# Fitting a nanobody to a heme NO-binding domain

How can a binder cover greasy side chains while also satisfying the charged and polar groups beside them? That is the problem posed by this largely helical site on a heme NO-binding domain-containing protein from Alteromonadaceae.

Target sequence: MKGIIFQKLEMFVEQTWSEELWDELLLECNPKSGGAYTANALYDDNEFFQLVTSLCEKQGLEMVAAQRAFGQWLFAELLKMTPHDISGYTTTFSFLEAVENIVHVEVLKIHQDAVLPSFEFLEHSETHMKMVYRSPRQLCYFCEGLIEALAKHLNENISVRQIECEHEGHERCVLQLDRL

Starting nanobody: DVQLVESGGGLVQPGGSLRLSCAASGRTKPLEVTGWFRQAPGKEREFVVAIDFVGFEYDAVSLEGRFTISRDNAKNTVYLQINSLRPEDTAVYYCASSKDFTIYVVSTPEGFSYWGQGTLVTVSS

The predicted pose of the binder on its target:
Amino acid sequence: MKGIIFQKLEMFVEQTWSEELWDELLLECNPKSGGAYTANALYDDNEFFQLVTSLCEKQGLEMVAAQRAFGQWLFAELLKMTPHDISGYTTTFSFLEAVENIVHVEVLKIHQDAVLPSFEFLEHSETHMKMVYRSPRQLCYFCEGLIEALAKHLNENISVRQIECEHEGHERCVLQLDRL
Amino acid sequence: DVQLVESGGGLVQPGGSLRLSCAASGRTKPLEVTGWFRQAPGKEREFVVAIDFVGFEYDAVSLEGRFTISRDNAKNTVYLQINSLRPEDTAVYYCASSKDFTIYVVSTPEGFSYWGQGTLVTVSS
């Protein structure tokens, strides 16, 4: 996982709760990085999950809620950072269909050996979409949070729910999106 | 145990505004989601709006943005601002919350563990 995501996790925790809480997470988890993350460097995914797990324990949150909330919060940060002009995408569904190409191109330019998340679209209409999410990181709820924030940014009310979830023993995450 | 107490309901004329409050007690950590439902006479409870612990808002499309939710963490209180009131907005408004809630059920009553007693909003012709 890239160091920028850990830097954003620190910002999320500090802005949502406190700097003291972030310091407590670092002390408890004692990550190999020492909590010093360089944006383009790669770090162990388990280090991220250990930090989020400790956050959940200290705050009385479920992992689902923490991932979704971080995804909702992170969308605004990613929007500031994107080199791609997304102003031409006026619907959530049109952006999601394009994101597979955008993510693959940008990640493969930097990390030729990277294992990439994949998106597949099983059904699409003006009012609903069914998409499959496969990733070794099992971040389906984080993805839901990002989609919800994207929809709100585009002034759309999109319901996002999982029909199948890897966290519930399924082989993949299947997301049902409905325009409300 | 979490207790939710609604206030701010009353009689209002069409085109008017009301601000409802939902005060939560009995919990030292933030609730994951707090929302508002309403129930008109003879109808099912219907989702109005919700806000999660990071301030992300969930709205019902049919309400055309006339309903705004906000929160005050220092007071452990969630507010519902209702603008441009119409006679069809007449209902009992219920505050609901969950501490163990999965986000994808926000629009259904079954996803909420705690409920207030309700506050009546009447919009007269």
């Amino acid at each position: 996982m890239k160091g920028i995501i850990f830097q954003k996790l620190e910002m999320f925790v500090e802005q949502t709760w406190s700097e003291e809480l972030w310091d407590e997470l670092l002390l408890e988890c004692n990550p190999k990085s020492g909590g010093a993350y360089t944006a383009n460097a790669l770090y162990d995914d388990n280090e991220f999950f250990q930090l989020v797990t400790s956050l959940c324990e200290k705050q009385g949150l479920e992992m689902v809620a923490a991932q979704r909330a971080f995804g909702q919060w992170l969308f605004a940060e990613l929007l500031k950072m994107t080199p791609h002009d997304i102003s031409g995408y006026t619907t959530t569904f049109s952006f999601l269909e394009a994101v597979e190409n955008i993510v693959h191109v940008e990640v493969l330019k930097i990390h030729q050996d990277a294992v990439l998340p994949s998106f597949e679209f099983l059904e699409h209409s003006e009012t609903h979409m069914k998409m499959v999410y496969r990733s070794p990181r099992q971040l389906c709820y984080f993805c839901e949070g990002l989609i919800e924030a994207l929809a709100k940014h585009l002034n759309e009310n999109i319901s996002v729910r999982q029909i199948e979830c890897e966290h519930e023993g399924h082989e993949r995450c299947v997301l049902q999106l409905d325009r409300l | 145990d979490v207790q939710l107490v609604e206030s701010g309901g009353g009689l209002v004329q069409p085109g008017g505004s009301l601000r409802l409050s939902c005060a939560a007690s009995g919990r030292t950590k933030p609730l994951e989601v707090t929302g508002w439902f309403r129930q008109a006479p003879g109808k099912e409870r219907e989702f109005v709006v919700a806000i999660d612990f990071v301030g992300f808002e969930y709205d019902a499309v049919s309400l055309e943005g006339r309903f705004t939710i906000s929160r005050d963490n220092a007071k452990n209180t969630v507010y519902l601002q209702i603008n441009s009131l119409r006679p069809e907005d007449t209902a009992v408004y219920y505050c609901a919350s969950s501490k163990d809630f999965t986000i994808y059920v926000v629009s259904t009553p079954e996803g909420f563990s705690y409920w207030g007693q309700g506050t009546l909003v009447t919009v007269s012709s």

Every structure and every effect on binding here comes from computation, not experiment. Residues are numbered sequentially along each chain, without an antibody numbering scheme. Mutations are always in the binder, mostly in its recognition loops, CDR1 to CDR3. Each candidate is compared with the parent sequence, the best design up to that point.

## Candidate 1

Q: True or false: Phe53Val with Thr102Ser would cost the binder some binding.

A: True; binding is predicted to fall, and the parent sequence stays. Phe53 in CDR2 lies against target Trp17, Leu61, Ala65 and Ala69, while Thr102 in CDR3 meets target Val64. The candidate cannot be placed reliably, but valine may be too small to cover that hydrophobic patch.

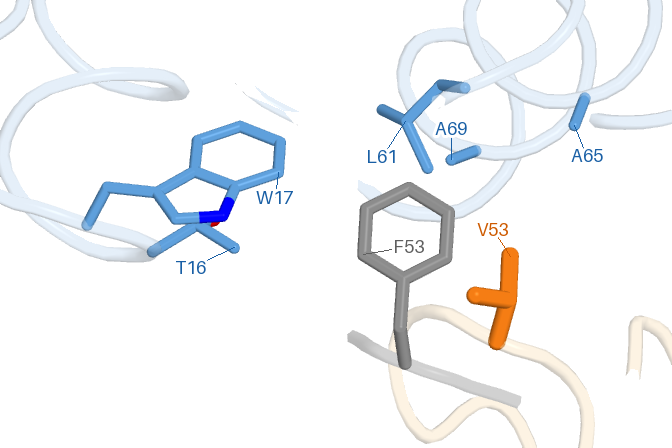
Phe53Val near target Trp17, Leu61, Ala65 and Ala69, with the old side chain gray, the new one orange and target residues blue. In every panel, a dashed line is a polar contact in that particular model; the text goes by what most predictions agree on, which may be fewer bonds.

## Candidate 2

Q: How do Val54Ile, Phe56Lys and Tyr104Phe alter recognition of the target?

A: Predicted recognition worsens sharply, so none is kept. In the parent's CDR2, Val54 contacts target Phe12 and Ala69, and Phe56 rests against target Gln72, Glu148, Ala149 and Lys152. Tyr104 in CDR3 only grazes target Arg68. No dependable model emerges, though trading a broad ring for a positive charge beside target Lys152 is a plausible cause.

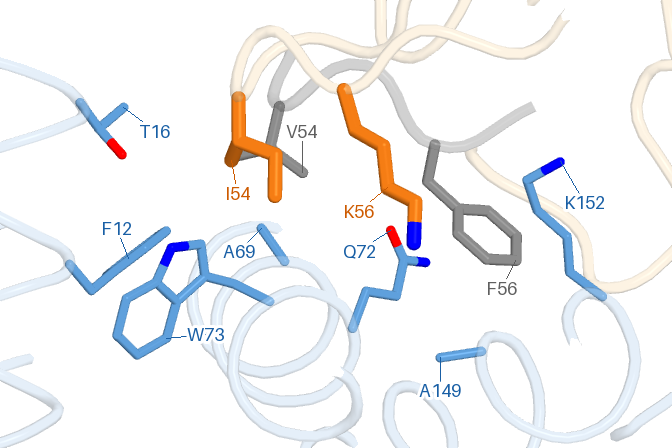
Val54Ile and Phe56Lys among target Phe12, Ala69, Gln72, Ala149 and Lys152.

## Candidate 3

Q: With Lys29Gln and Glu57Thr, is binding stronger or weaker?

A: Neither; it is predicted to be about equal, and the parent sequence stands. In CDR1, Gln29 hydrogen-bonds to the backbone of target Gly60, which lysine only brushed. In CDR2, Thr57 turns a faint contact with target Lys152 into hydrogen bonding. These bonds may merely replace bonds to water.

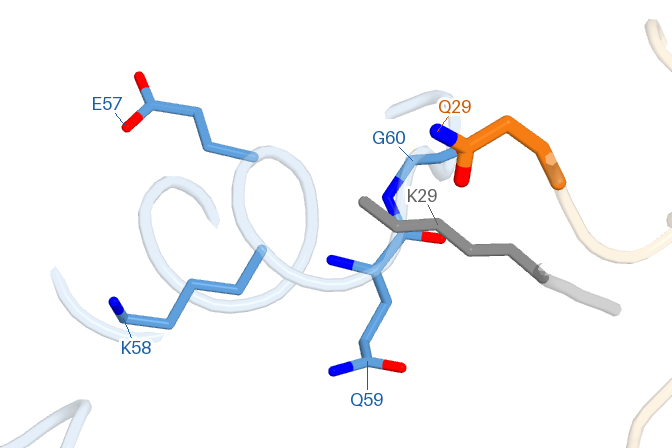
Lys29Gln beside target Lys58, Gln59 and Gly60.

## Candidate 4

Q: What is the binding outcome of Glu32Phe, Phe56Leu and Thr102Glu?

A: A large predicted reduction, and all are dropped. Glu32 in CDR1 had contacted target Leu61, Ala65 and the Glu62 backbone, and Thr102 had met target Val64. Leucine keeps position 56 hydrophobic but lacks the flat ring. With the candidate's placement uncertain, any of the three could be responsible.

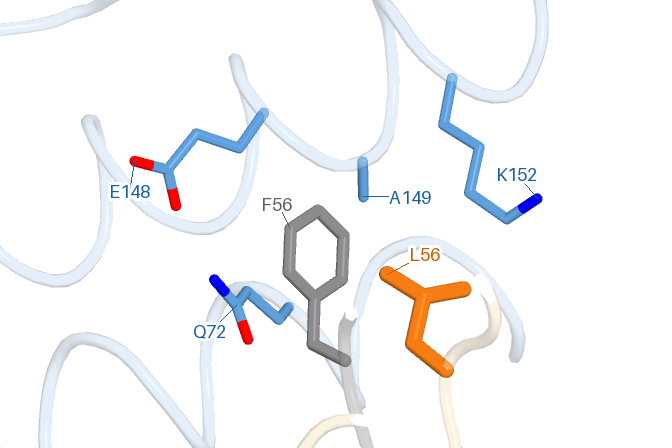
Phe56Leu against target Gln72, Glu148, Ala149 and Lys152.

## Candidate 5

Q: Are Phe53Trp, Phe56Asn and Asp100Tyr together favourable or unfavourable for binding?

A: Strongly unfavourable in the prediction, so the parent sequence remains. Replacing Asp100 in CDR3 removes a negative charge near target Glu62, but the two well-packed phenylalanines go too. Tryptophan may crowd its patch and asparagine may cover too little, although there is no trustworthy structure to check.

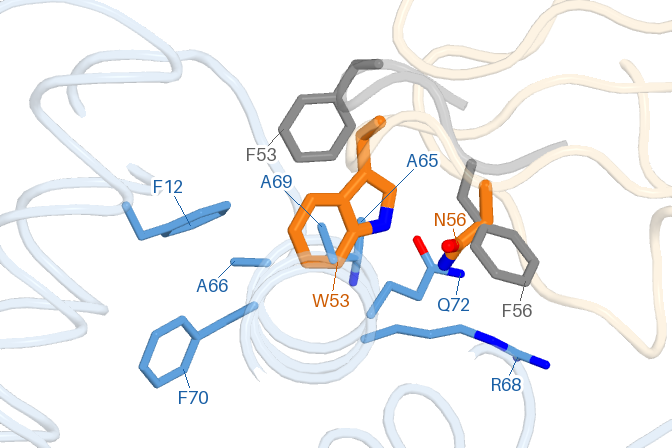
Phe53Trp and Phe56Asn, laid onto the parent's pose, near target Phe12, Ala65, Arg68, Ala69 and Gln72.

## Candidate 6

Q: True or false: Phe101Asn with Ile103Ser would cost the binder some binding.

A: False; it gains predicted binding and becomes the parent sequence. Neither of these hydrophobic CDR3 residues had a lasting hold on the target. Asn101 has none either, and Ser103 only skims target Tyr141 and Gln162. The contacts do not explain the gain; smaller polar residues may let the loop settle better.

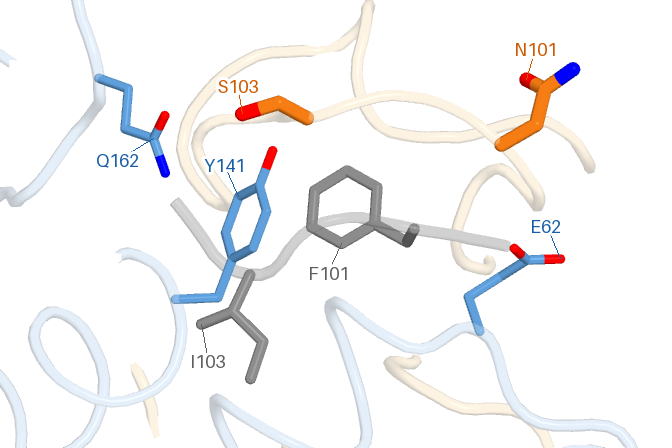
Phe101Asn and Ile103Ser, with the old binder laid onto the new pose, near target Glu62, Tyr141 and Gln162.

## Candidate 7

Q: How do Glu32Leu and Val105Lys alter recognition?

A: Predicted recognition is essentially unchanged, and neither is adopted. Leu32 meets target Ala65 as glutamate did, suggesting that this contact needs no charge. In CDR3, Lys105 gives up valine's contact with target Arg161, but binder Tyr104 takes it over, perhaps compensating.

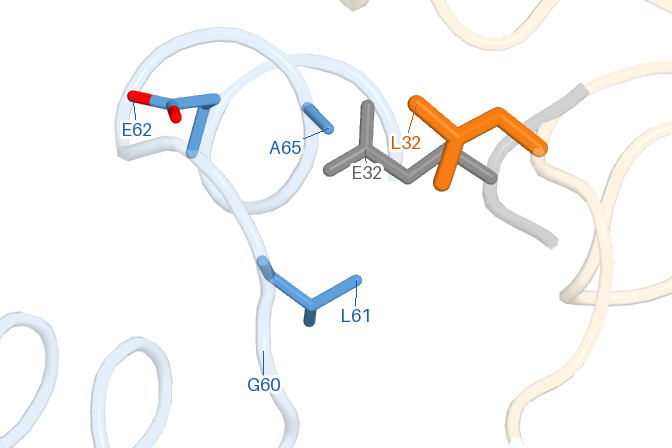
Glu32Leu near target Leu61, Glu62 and Ala65.

## Candidate 8

Q: With Tyr58Phe and Val105Arg, is binding stronger or weaker?

A: Weaker, by prediction, so the parent sequence holds. Phe58 in CDR2 still leans on target Glu148 but lacks the hydroxyl that hydrogen-bonded to it and to target Gln72. Arg105 loses contact with target Arg161. Since a similar loss was tolerated with Lys105, the missing hydroxyl is the likelier cause.

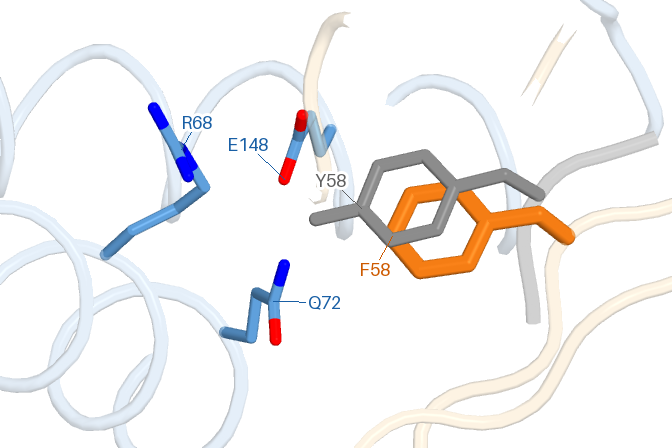
Tyr58Phe beside target Arg68, Gln72 and Glu148.

## Candidate 9

Q: What is the binding outcome of Pro30Gly and Ser107Arg?

A: A predicted improvement, and both enter the parent sequence. Neither position engaged the target consistently before. Gly30 in CDR1 now forms a backbone-to-backbone hydrogen bond with target Gln59, perhaps because glycine adds flexibility and the amide hydrogen that proline lacks. In CDR3, the long Arg107 reaches target Leu180, and Tyr104 settles against target Arg161.

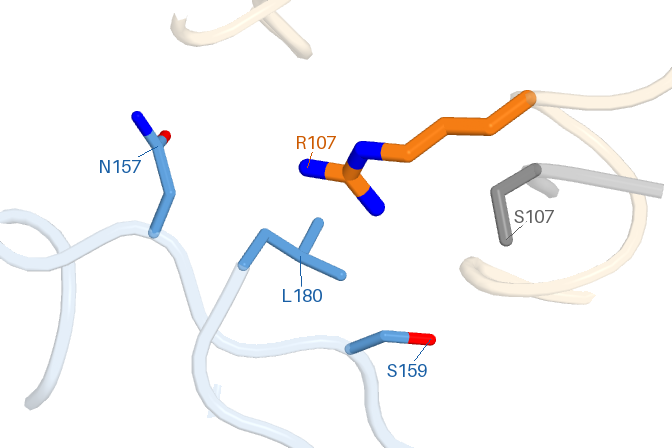
Ser107Arg near target Asn157, Ser159 and Leu180.

## Candidate 10

Q: Are Asp59Tyr, Ser103Leu and Arg107Ala together favourable or unfavourable?

A: Very unfavourable for predicted binding, and all are discarded. In the parent, Asp59 in CDR2 forms a salt bridge with target Lys152, Ser103 now hydrogen-bonds to target Glu148 and the Val160 backbone, and Arg107 touches target Leu180. The candidate has no reliable placement, plausibly because it removes the charge, hydroxyl and reach behind those contacts.

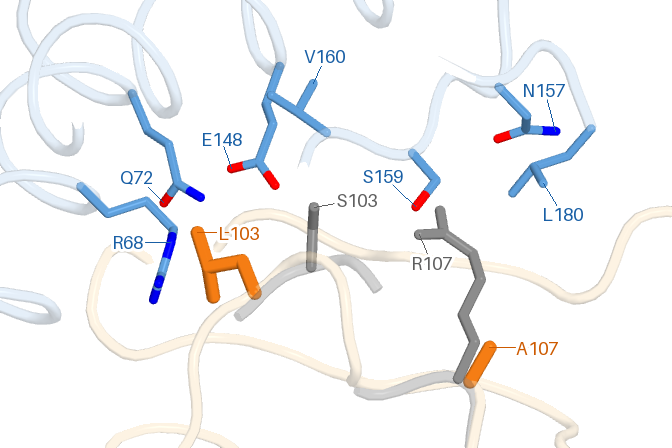
Ser103Leu and Arg107Ala, laid onto the parent's pose, near target Glu148, Val160 and Leu180.

## Candidate 11

Q: True or false: Gly30Tyr with Phe56Leu would cost the binder some binding.

A: True; the predicted loss is large, so the parent sequence is retained. The complex cannot be modelled with confidence. Tyrosine might disturb the backbone bond to target Gln59, but this second setback involving Leu56 also suggests that the surface around target Ala149 prefers a ring.

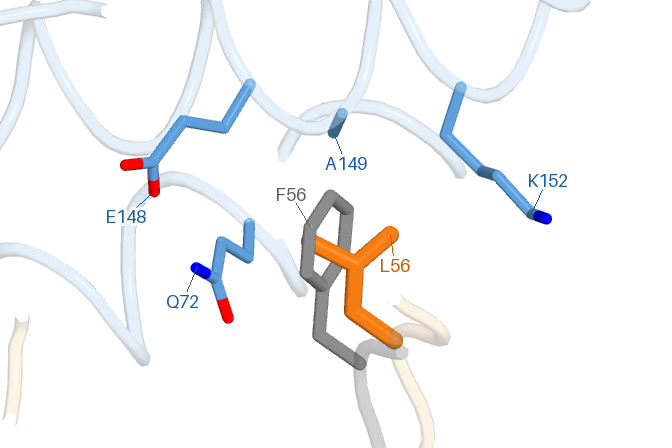
Phe56Leu among target Gln72, Glu148, Ala149 and Lys152.

## Candidate 12

Q: How do Val54Ile and Lys99Tyr alter recognition?

A: Predicted recognition improves, giving a new parent sequence. Ile54 keeps valine's contacts with target Phe12 and Ala69 and extends to Trp73. Position 99 in CDR3 only grazes target Glu62 either way. Binder Glu32 gains a salt bridge to target Arg68, while it and Gly30 lose their hydrogen bonds to the target backbone. Fuller hydrophobic packing may explain the gain, and Ile54 now looks an unlikely culprit in candidate 2.

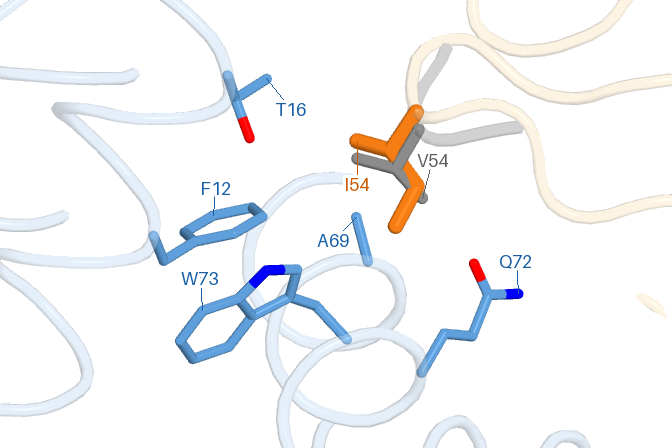
Val54Ile beside target Phe12, Ala69 and Trp73.

## Candidate 13

Q: With Tyr58Leu and Tyr104Arg, is binding stronger or weaker?

A: Weaker in the model, and neither is kept. Leu58 loses tyrosine's hold on target Gln72 and Glu148. Arg104 still contacts target Arg161, though it pairs like charges. Binder Asp52 and Ser103 also lose hydrogen bonds, and Phe53 leaves target Ala65, suggesting a wider loosening.

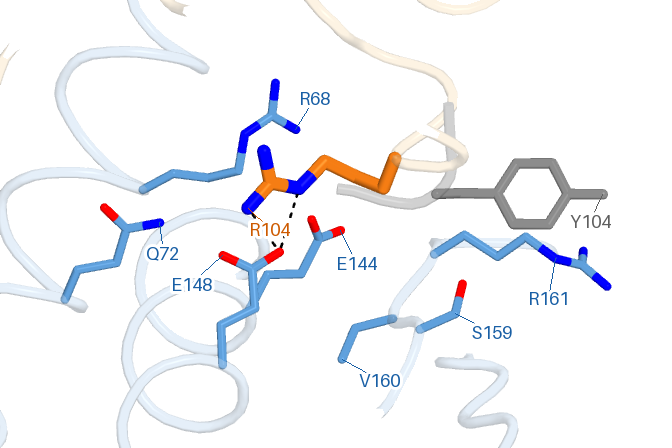
Tyr104Arg near target Glu148, Val160 and Arg161.

## Candidate 14

Q: What is the binding outcome of Asp59Trp and Arg107Lys?

A: A predicted reduction, so the parent sequence carries on. Both new residues hydrogen-bond to target Asn157, Lys107 still touches target Leu180, and binder Phe53 trades target Ala65 for Thr16. The salt bridge from Asp59 to target Lys152 is gone, which probably outweighs the new bonds.

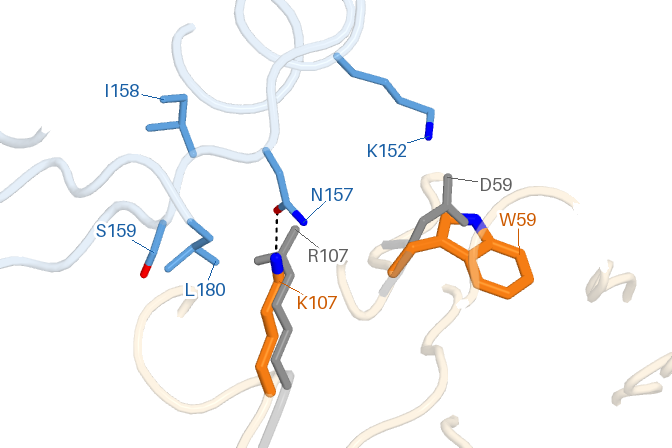
Arg107Lys and Asp59Trp near target Lys152, Asn157 and Leu180.

## Candidate 15

Q: Are Glu32Ala, Glu57Thr and Thr102Ser together favourable or unfavourable?

A: Favourable for predicted binding, and all three join the parent sequence. Ala32 only brushes target Ala65 and gives up the salt bridge to target Arg68, which binder Asp100 takes over. Thr57 adds a hydrogen bond to target Lys152, while Ser102, like threonine, makes only light contact.

Binder Gly30 regains its bond to target Gln59, and Asn101 bonds to the backbone of target Ala65. In exchange, binder Asp52, Phe53 and Tyr58 lose contacts with target Gln72, Ala65 and Glu148, respectively. Smaller side chains may let the loops reseat, but no single mutation can take the credit.

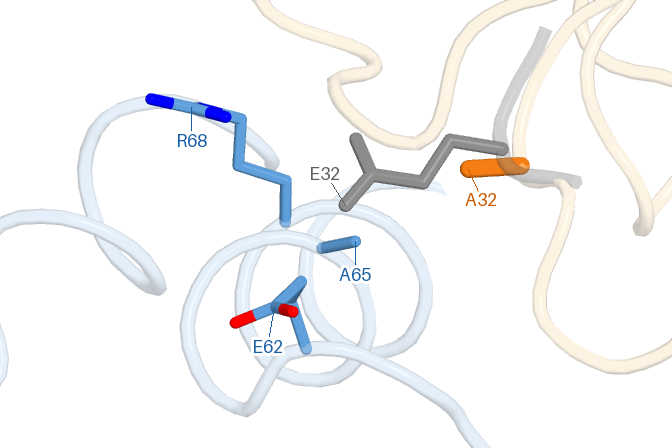
Glu32Ala near target Glu62, Ala65 and Arg68.

## Candidate 16

Q: True or false: Phe53Arg, Phe56Lys and Ser102Gln would cost the binder some binding.

A: True; predicted binding drops steeply, and the parent sequence stays. No credible placement is found. Ser102 touched the target only lightly, so suspicion falls on the charges replacing rings beside target Trp17 and Leu61 and beside target Ala149 and Lys152.

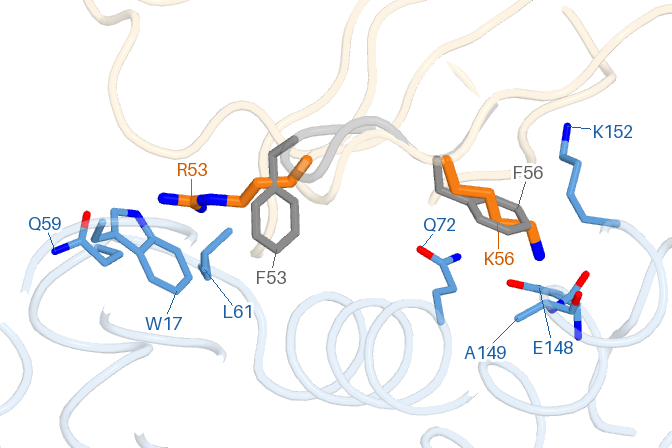
Phe53Arg and Phe56Lys, laid onto the parent's pose, near target Trp17, Leu61, Ala149 and Lys152.

## Candidate 17

Q: How do Lys29Tyr and Tyr58Arg alter recognition?

A: Predicted recognition becomes much worse, and both are rejected. Tyr29 loses lysine's contacts with target Gln59 and the Lys58 backbone. Arg58 leaves target Gln72 and hydrogen-bonds to target Asn157 and the Glu156 backbone. The binder adopts a different pose, so these bonds belong to another, apparently poorer, arrangement.

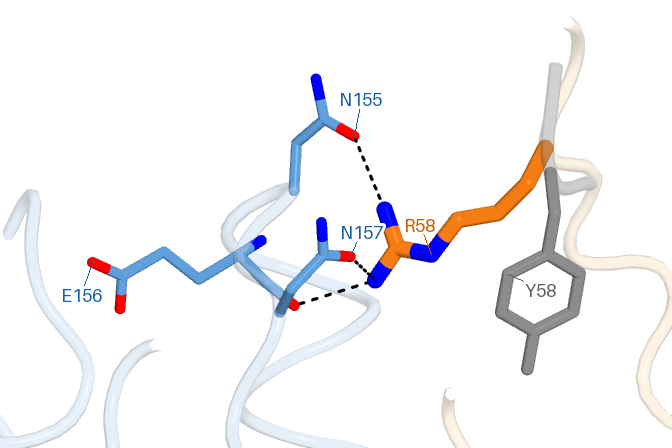
Tyr58Arg, with the old binder laid onto the new pose, near target Asn155, Glu156 and Asn157.

## What this target wants

The best design is candidate 15, which also carries the mutations of candidates 6, 9 and 12. Its interface is modelled with confidence, and its predicted binding is far better than the starting nanobody's.

Final sequence: DVQLVESGGGLVQPGGSLRLSCAASGRTKGLAVTGWFRQAPGKEREFVVAIDFIGFTYDAVSLEGRFTISRDNAKNTVYLQINSLRPEDTAVYYCASSYDNSSYVVRTPEGFSYWGQGTLVTVSS

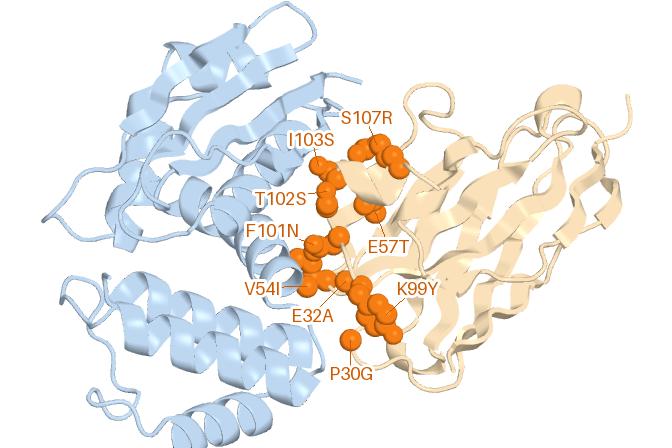
The final complex, with the target pale blue, the binder pale orange and side chains that differ from the start as orange spheres.

The predictions favour a hydrophobic centre in CDR2: Phe53 against target Thr16, Trp17, Leu61 and Ala69; Ile54 against target Phe12, Ala69 and Trp73; and Phe56 against target Gln72, Glu148, Ala149 and Lys152. Every candidate replacing either phenylalanine fares worse, although none changes one alone.

Around that centre, they favour matched polar groups. Binder Tyr58 hydrogen-bonds to target Gln72, Thr57 and Asp59 engage target Lys152, Asp100 and Asn101 meet target Arg68, and the small Ser103 bonds to target Glu148 and Val160. At the edges, binder Lys29 and Gly30 hold target Lys58 and Gln59, Tyr104 lies against target Arg161, and Arg107 and framework Val61 cover target Leu180.

On this computed evidence, avoid replacing the two phenylalanine rings, removing the hydroxyl at binder position 58 or the acid at 59, and returning to large hydrophobic residues at 101 and 103.